# Designing a minibinder against an archaeal DUF86 protein

Target, a DUF86 domain-containing protein from Archaea: MVRDRIVRTKLQEIKENLTIVKKNLPETYEKFSKMGLVKDGIYKKIEFCIQNVIDICSILNADLELGLPADETAIIENITRHGIIDQNLSEKLKLMKGFRNILVHRYGNIHDKQAFTVINDNLGDFNQFIKEITHFLNENTVV

Starting binder, 80 residues: MEDAMDLLFDLLKEDPANRKFYLEEFLEKFKRYEKEEEAALASSSSSSSSSSSRRRRSPLLKLFIASIQEMLEEAEEENQ

Co-folded model of the target and the binder:
């Protein structure tokens, strides 16, 4: 039995924070580098969104009894193997996990130019994740 | 590749005495990944100079490399 309400709440949190990031993310690195606290807020909101992605995958692993994963990569692979997300999205989530390592471990010392590029490349992936998880929840609730 | 950064940060935490060795080893590892990705793009691009799907890994690889280079610089400053 999947904790549908908790998962949908976490998806909504991703949507809300992603909207704020998109509103504030400038078109150029030069503008981004000069944003001060807003830049830090963008990094933290993206970190929060990625954590919600991982948390949702962990909830699905546990609630669907997909096996005991050794690490977060195994969590992503389990939900892929069981058809909850496709392989293309699976690879994108692994990249998100990689980026989160920098956001967490290098906070205050992030290489802003390269991070700006990674952010711009990954924003659309959150929407794909929301779509595929929502589809899964809808197929596995009330019919 | 993404798992390699997890391992690096774990090693840096668990065995800080060998910090520079780990940073140098993983820097070479990620530079090799970047070279392999560039070679794969060159091989597949005999008809064109662009490929959009594989470039998503390249920005993250560049971020990892830049971050490790900065950590090596920080280690050298600590020795000064």
């Amino acid at each position: 039995m999947v904790r549908d309400r908790i998962v949908r709440t976490k998806l909504q949190e991703i949507k809300e924070n992603l909207t704020i990031v998109k509103k504030n993310l400038p078109e150029t690195y030069e503008k981004f580098s000069k944003m001060g606290l807003v830049k830090d807020g963008i990094y933290k909101k993206i970190e929060f969104c990625i954590q919600n992605v991982i948390d949702i995958c962990s909830i699905l692993n546990a609630d669907l009894e997909l096996g005991l994963p050794a690490d977060e990569t195994a969590i992503i692979e389990n939900i892929t193997r069981h058809g909850i997300i496709d392989q293309n999205l699976s690879e994108k989530l692994k990249l998100m996990k990689g980026f989160r390592n920098i956001l967490v471990h290098r906070y205050g010392n992030i290489h802003d130019k390269q991070a700006f590029t990674v952010i711009n490349d990954n924003l659309g992936d959150f929407n794909q994740f929301i779509k595929e998880i929502t589809h899964f929840l809808n197929e596995n609730t009330v019919v | 590749m993404e798992d390699a950064m997890d391992l690096l940060f774990d090693l840096l935490k668990e065995d800080p005495a060998n910090r520079k060795f780990y940073l140098e080893e993983f820097l070479e590892k990620f530079k090799r990944y970047e070279k392999e990705e560039e070679a794969a793009l060159a091989s597949s691009s005999s008809s064109s100079s662009s490929s959009s799907s594989r470039r998503r890994r390249s920005p993250l690889l560049k971020l990892f490399i830049a971050s490790i280079q900065e950590m090596l610089e920080e280690a050298e400053e600590e020795n000064q």

The binder's first and third helices lay against a mostly helical site. On the target, Leu95, Gly98, Phe99, Ile102, Ala115 and Val118 formed a nonpolar patch, bordered by Lys97, Arg106, His111, Gln114 and Asp121.

All structures and outcomes here were predicted computationally, with no experimental check. Each round altered the parent sequence, the best design so far, and only improvements were carried forward.

## Round 1

Glutamate 2 went to arginine, leucine 63 to phenylalanine and methionine 71 to leucine. Glu2 had touched target Lys94, Leu95 and Gly98, Leu63 had sat in the nonpolar patch, and Met71 had met target Arg106. Predicted affinity worsened sharply, and no reliable complex emerged. Phenylalanine may have crowded the patch, but no change was tested alone.

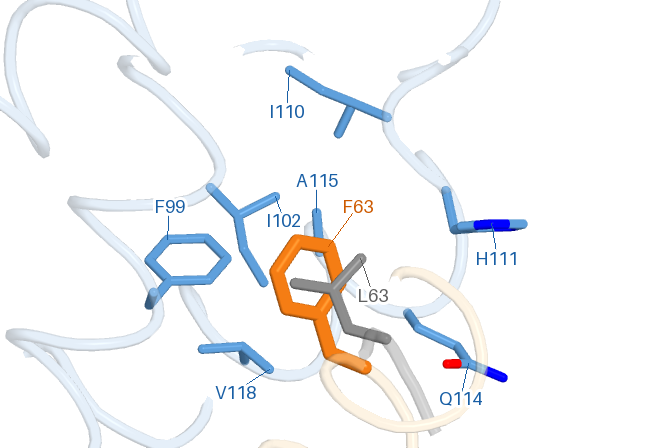
Leucine 63 to phenylalanine near target Phe99, Ile102 and Val118, with the old side chain gray, the new one orange and target residues blue. Each close-up shows one of several predicted models, with close polar atoms joined by dashes; a bond that most other predictions lack is treated as absent in the text.

## Round 2

Serine 51, in helix 3 without a lasting target contact, went to glycine. This was a neutral change for predicted binding. Gly51 also stayed clear of the target, and binder Arg56 lost its salt bridge to target Asp125 at no evident net cost.

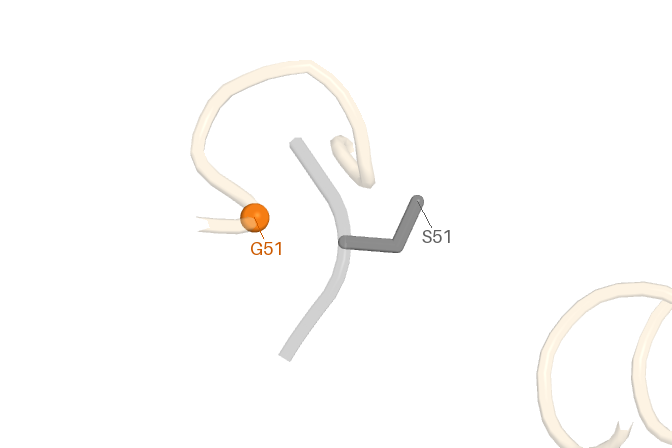
Serine 51 to glycine, with no target residue nearby.

## Round 3

Phenylalanine 9 went to serine, glutamate 70 to serine and methionine 71 to aspartate. Phe9 had rested on target Asn101, Ile102 and His105, Glu70 on target Arg106 and His111, and Met71 on that same arginine. Swapped into the parent sequence, the changes severely impaired modelled binding. The pose became uncertain, plausibly because packing and a salt bridge were removed together.

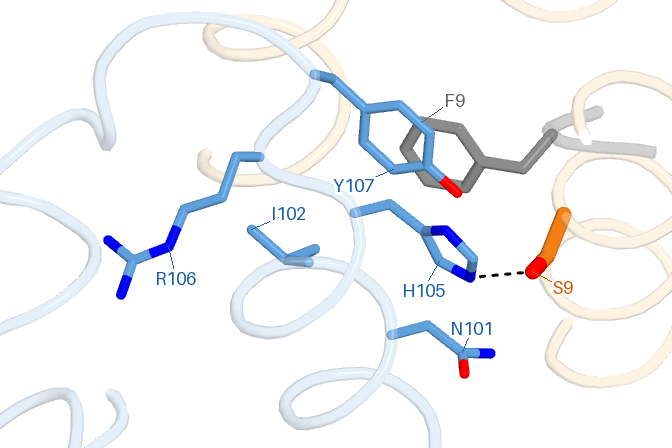
Phenylalanine 9 to serine near target Asn101, Ile102 and His105.

## Round 4

Phenylalanine 9 to serine was made alone, at the same contact with target Asn101, Ile102 and His105. Carrying it, the binder was greatly impaired in predicted binding and had no dependable pose. Small, polar serine probably could not cover the surface the ring had buried, a loss sufficient to account for round 3.

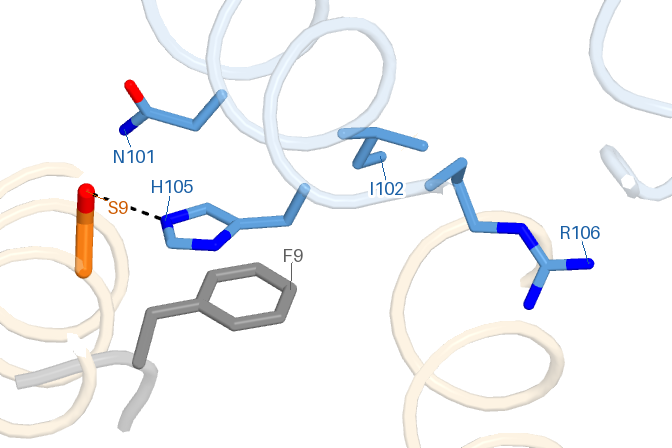
Phenylalanine 9 to serine beside target Ile102, His105 and Arg106.

## Round 5

Methionine 5, which grazed target Ile102 from helix 1, went to lysine. The binder was predicted to bind much worse, with no trustworthy placement. So light a contact hardly explained this, though a charge beside the nonpolar patch may have been costly.

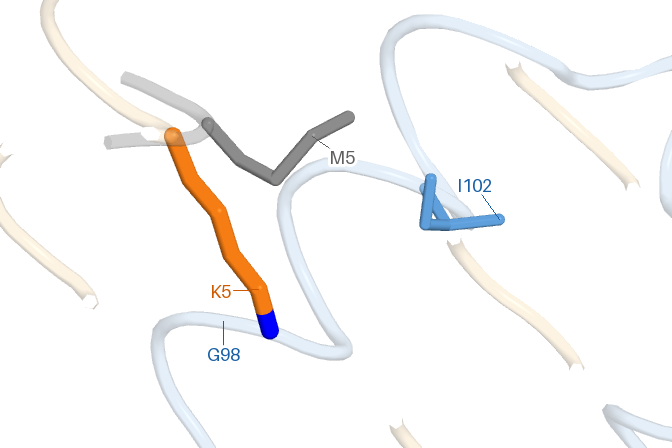
Methionine 5 to lysine near target Gly98 and Ile102.

## Round 6

Lysine 29 went to phenylalanine, proline 59 to alanine and serine 67 to isoleucine. Lys29 had no regular target partner, Pro59 had rested on target Thr117, and Ser67 had brushed target Ile102 and Arg106. Computed affinity worsened.

Ile67 packed against target Ile102, Arg106 and His111, Ala59 made only glancing contacts, and Phe29 stayed out of the interface. Binder Phe9 and Leu63 each lost a contact, suggesting that added bulk disturbed existing packing, though no single change could be blamed.

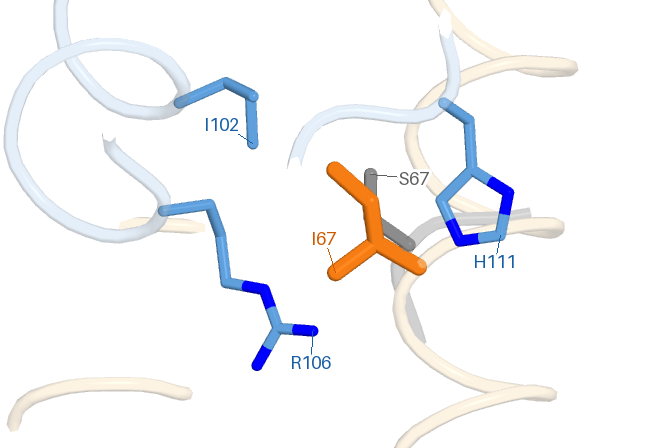
Serine 67 to isoleucine among target Ile102, Arg106 and His111.

## Round 7

Methionine 5 went to phenylalanine, arginine 55 to tyrosine and glutamate 74 to tryptophan. Met5 had skimmed target Ile102, Arg55 had no stable partner, and Glu74 had formed a salt bridge with target Arg106. The set was a major downgrade to predicted binding and gave no credible pose. The lost charge pair and the aromatic bulk were both possible causes.

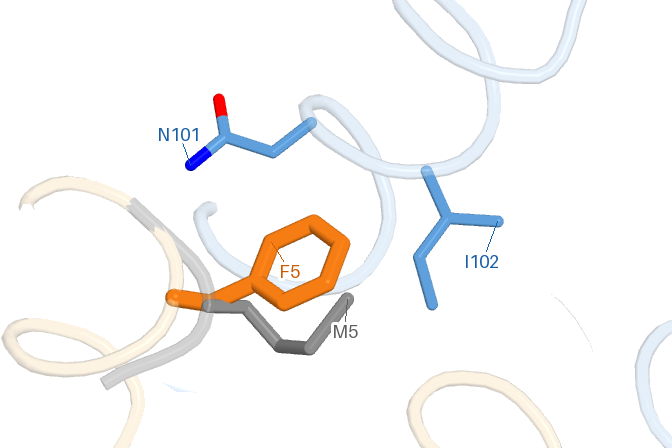
Methionine 5 to phenylalanine near target Asn101 and Ile102.

## Round 8

Arginine 55, in helix 3 and not steadily touching the target, went to glutamate. In the parent sequence, this left modelled binding essentially unaltered. Glu55 found no partner either, which probably explained why reversing the charge was tolerated.

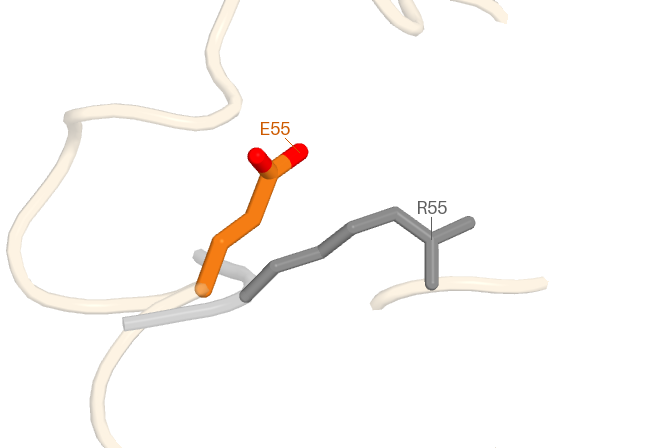
Arginine 55 to glutamate, with no target residue in range.

## Round 9

Alanine 66, which lay against target His111, went to valine. Carrying it, the binder improved in predicted binding and became the parent sequence.

Val66 kept the contact, and its branched side chain probably covered the histidine ring more fully. Binder Pro59 gained a backbone hydrogen bond to target Gln114, while binder Glu70 gave up its salt bridge to target Arg106.

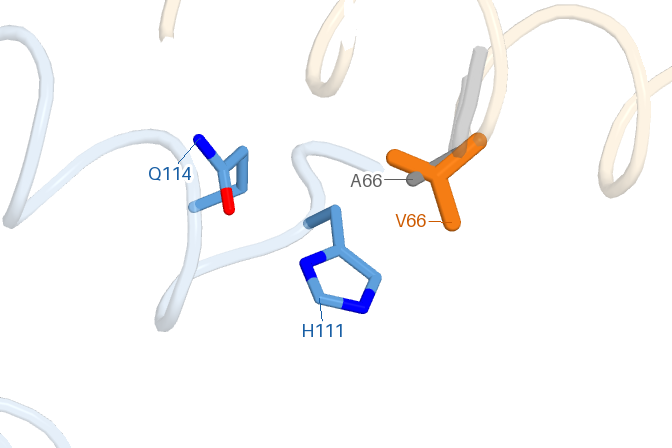
Alanine 66 to valine beside target His111 and Gln114.

## Round 10

Serine 50, a helix 3 residue outside the interface, went to alanine. The binder was expected to bind no differently. Ala50 likewise made no lasting target contact.

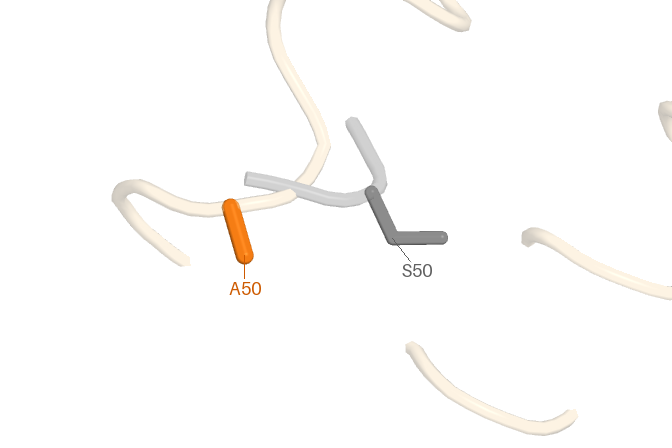
Serine 50 to alanine, with no target residue close by.

## Round 11

Leucine 60 and phenylalanine 64 each went to valine, and glutamate 74 to alanine. Leu60 had covered target Leu95, Gly98 and Phe99, Phe64 had covered target Gly98 and Ile102, and Glu74 had paired with target Arg106. Predicted affinity fell steeply, leaving no reliable pose. Shorter side chains may have underfilled the patch, but the salt bridge was removed too.

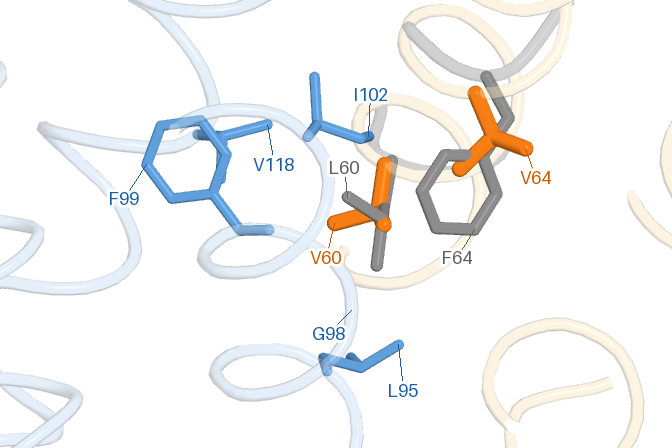
Leucine 60 and phenylalanine 64, each to valine, facing target Leu95, Gly98, Phe99 and Ile102.

## Round 12

Arginine 55, still without a target partner, went to lysine. The change was neutral for computed binding. Lys55 made no steady contact, and together with round 8 this suggested that charge mattered little here.

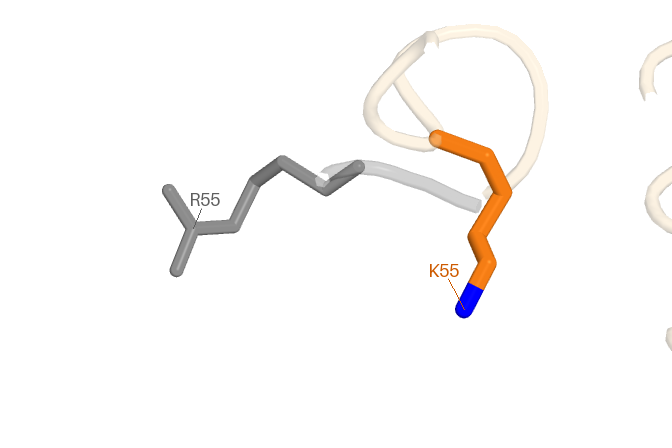
Arginine 55 to lysine, with no target residue nearby.

## Round 13

Glutamate 74, the salt-bridge partner of target Arg106, went to leucine. Swapped into the parent sequence, it badly impaired predicted binding, and the pose became unreliable. Leucine could not pair with arginine, so this isolated change suggested that the salt bridge was an anchor. Its loss may also have contributed in rounds 7 and 11.

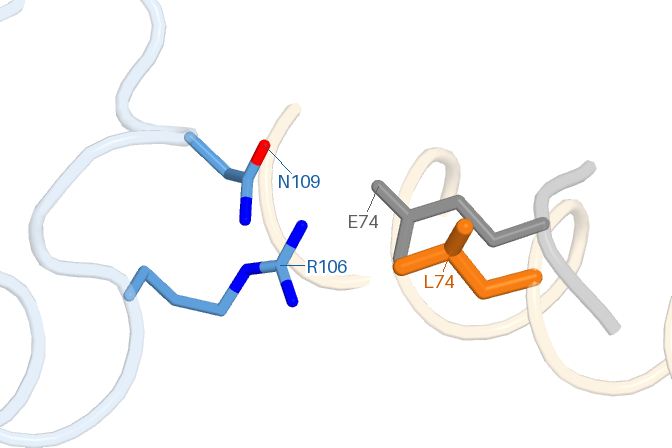
Glutamate 74 to leucine near target Arg106 and Asn109.

## Round 14

Proline 59 went to serine. It had packed against target Thr117 and hydrogen-bonded through its backbone to target Gln114. With serine, the binder improved in modelled binding and became the parent sequence.

Ser59 kept the backbone bond and added a hydrogen bond to target Asp121, while binder Glu70 gained one to target His111. The hydroxyl, which both proline and the alanine of round 6 lacked, probably suited this polar edge.

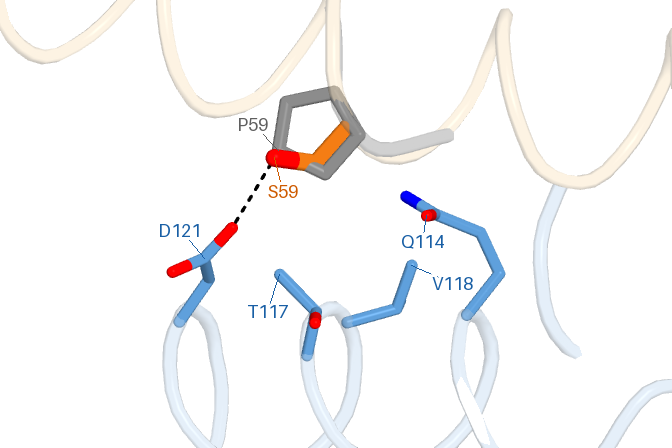
Proline 59 to serine near target Gln114, Thr117 and Asp121.

## Round 15

Alanine 4 went to glycine, aspartate 6 to glutamate and serine 52 to asparagine. Only Asp6 had engaged the target, through a salt bridge to Lys97 and a hydrogen bond to Asn101. The binder was predicted to bind better, and all three changes entered the parent sequence.

Glu6 kept the salt bridge but lost the hydrogen bond and approached the like charge of target Glu72. Gly4 and Asn52 made no steady target contact. Binder Phe9 gained packing on target Arg106, and binder Arg56 on target Asp121. These shifts may have helped, but no change could be credited individually.

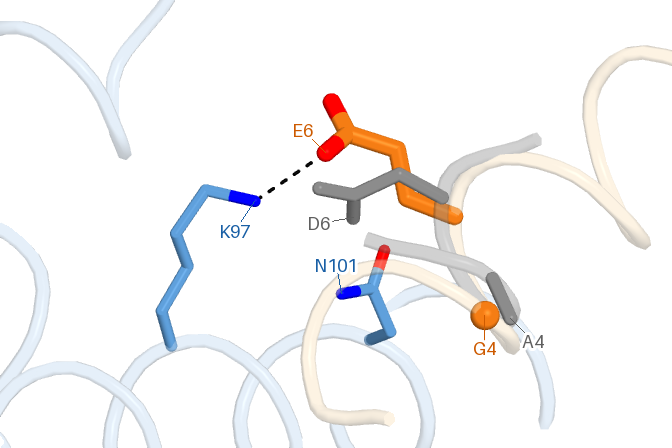
Aspartate 6 to glutamate and alanine 4 to glycine, with target Lys97 and Asn101.

## Round 16

Leucine 63, nestled among target Phe99, Ile102, Gln114, Ala115 and Val118, went to aspartate. Computed affinity worsened drastically, and no convincing complex formed. Aspartate probably sacrificed packing while putting an unpaired charge in a greasy pocket.

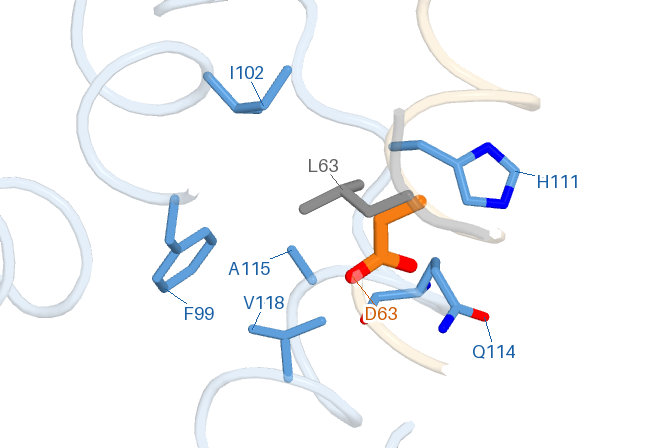
Leucine 63 to aspartate among target Phe99, Ile102, Ala115 and Val118.

## Round 17

Methionine 5 went to isoleucine, phenylalanine 64 to glutamate and glutamate 74 to glycine. Met5 had grazed target Asn101 and Ile102, Phe64 had covered target Gly98 and Ile102, and Glu74 had paired with target Arg106. The combination was a large downgrade to predicted binding.

Ile5 and Gly74 made no lasting target contact, and Glu64 retained only target Ile102. Binder Asp3 lost its salt bridge to target Lys97, and binder Ser59 its bond to target Asp121. The missing charge pair at 74 and a new charge on the nonpolar patch were both plausible causes.

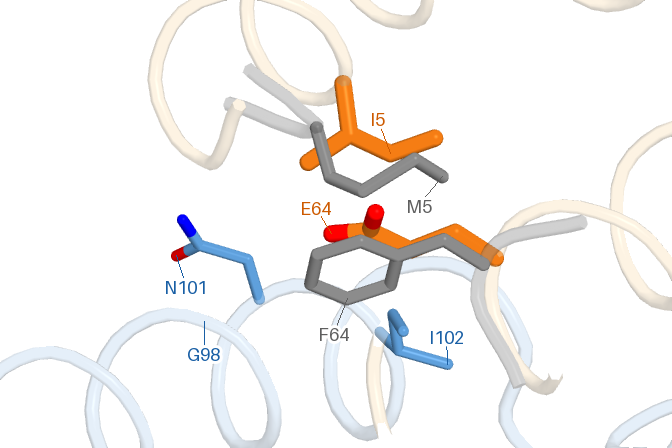
Phenylalanine 64 to glutamate and methionine 5 to isoleucine near target Gly98, Asn101 and Ile102.

## The best design and what the target wants

The round 15 design, carrying Gly4, Glu6, Asn52, Ser59 and Val66, was the best overall. It was predicted to bind far better than the starting binder, with a confidently modelled interface.

Final sequence: MEDGMELLFDLLKEDPANRKFYLEEFLEKFKRYEKEEEAALASSSSSSSSSNSRRRRSSLLKLFIVSIQEMLEEAEEENQ

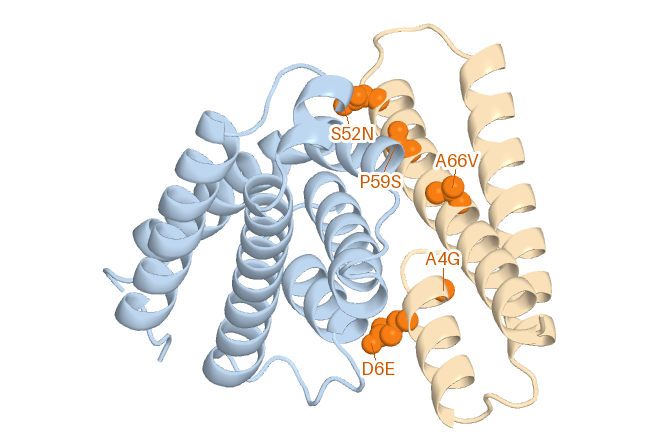
The final complex, with the target pale blue, the binder pale orange and side chains that differ from the start as orange spheres.

The predictions favored a nonpolar core, with binder Leu60, Leu63 and Phe64 over the patch around target Phe99 and Ile102, and binder Phe9 against target Asn101, His105 and Arg106. Single changes supported keeping Phe9 and Leu63, while Leu60 and Phe64 were only tested in combinations.

At the rim, they favored glutamate at binder position 74 for target Arg106, valine at 66 for target His111, and serine at 59 for target Asp121. Acidic side chains at binder positions 3 and 6 paired with target Lys97, although their necessity went untested. Binder positions 50, 51 and 55 tolerated the single changes tried.

The predictions argued against putting a charge at binder position 5 or 63, trading the ring at 9 for a small polar side chain, and removing the negative charge at 74.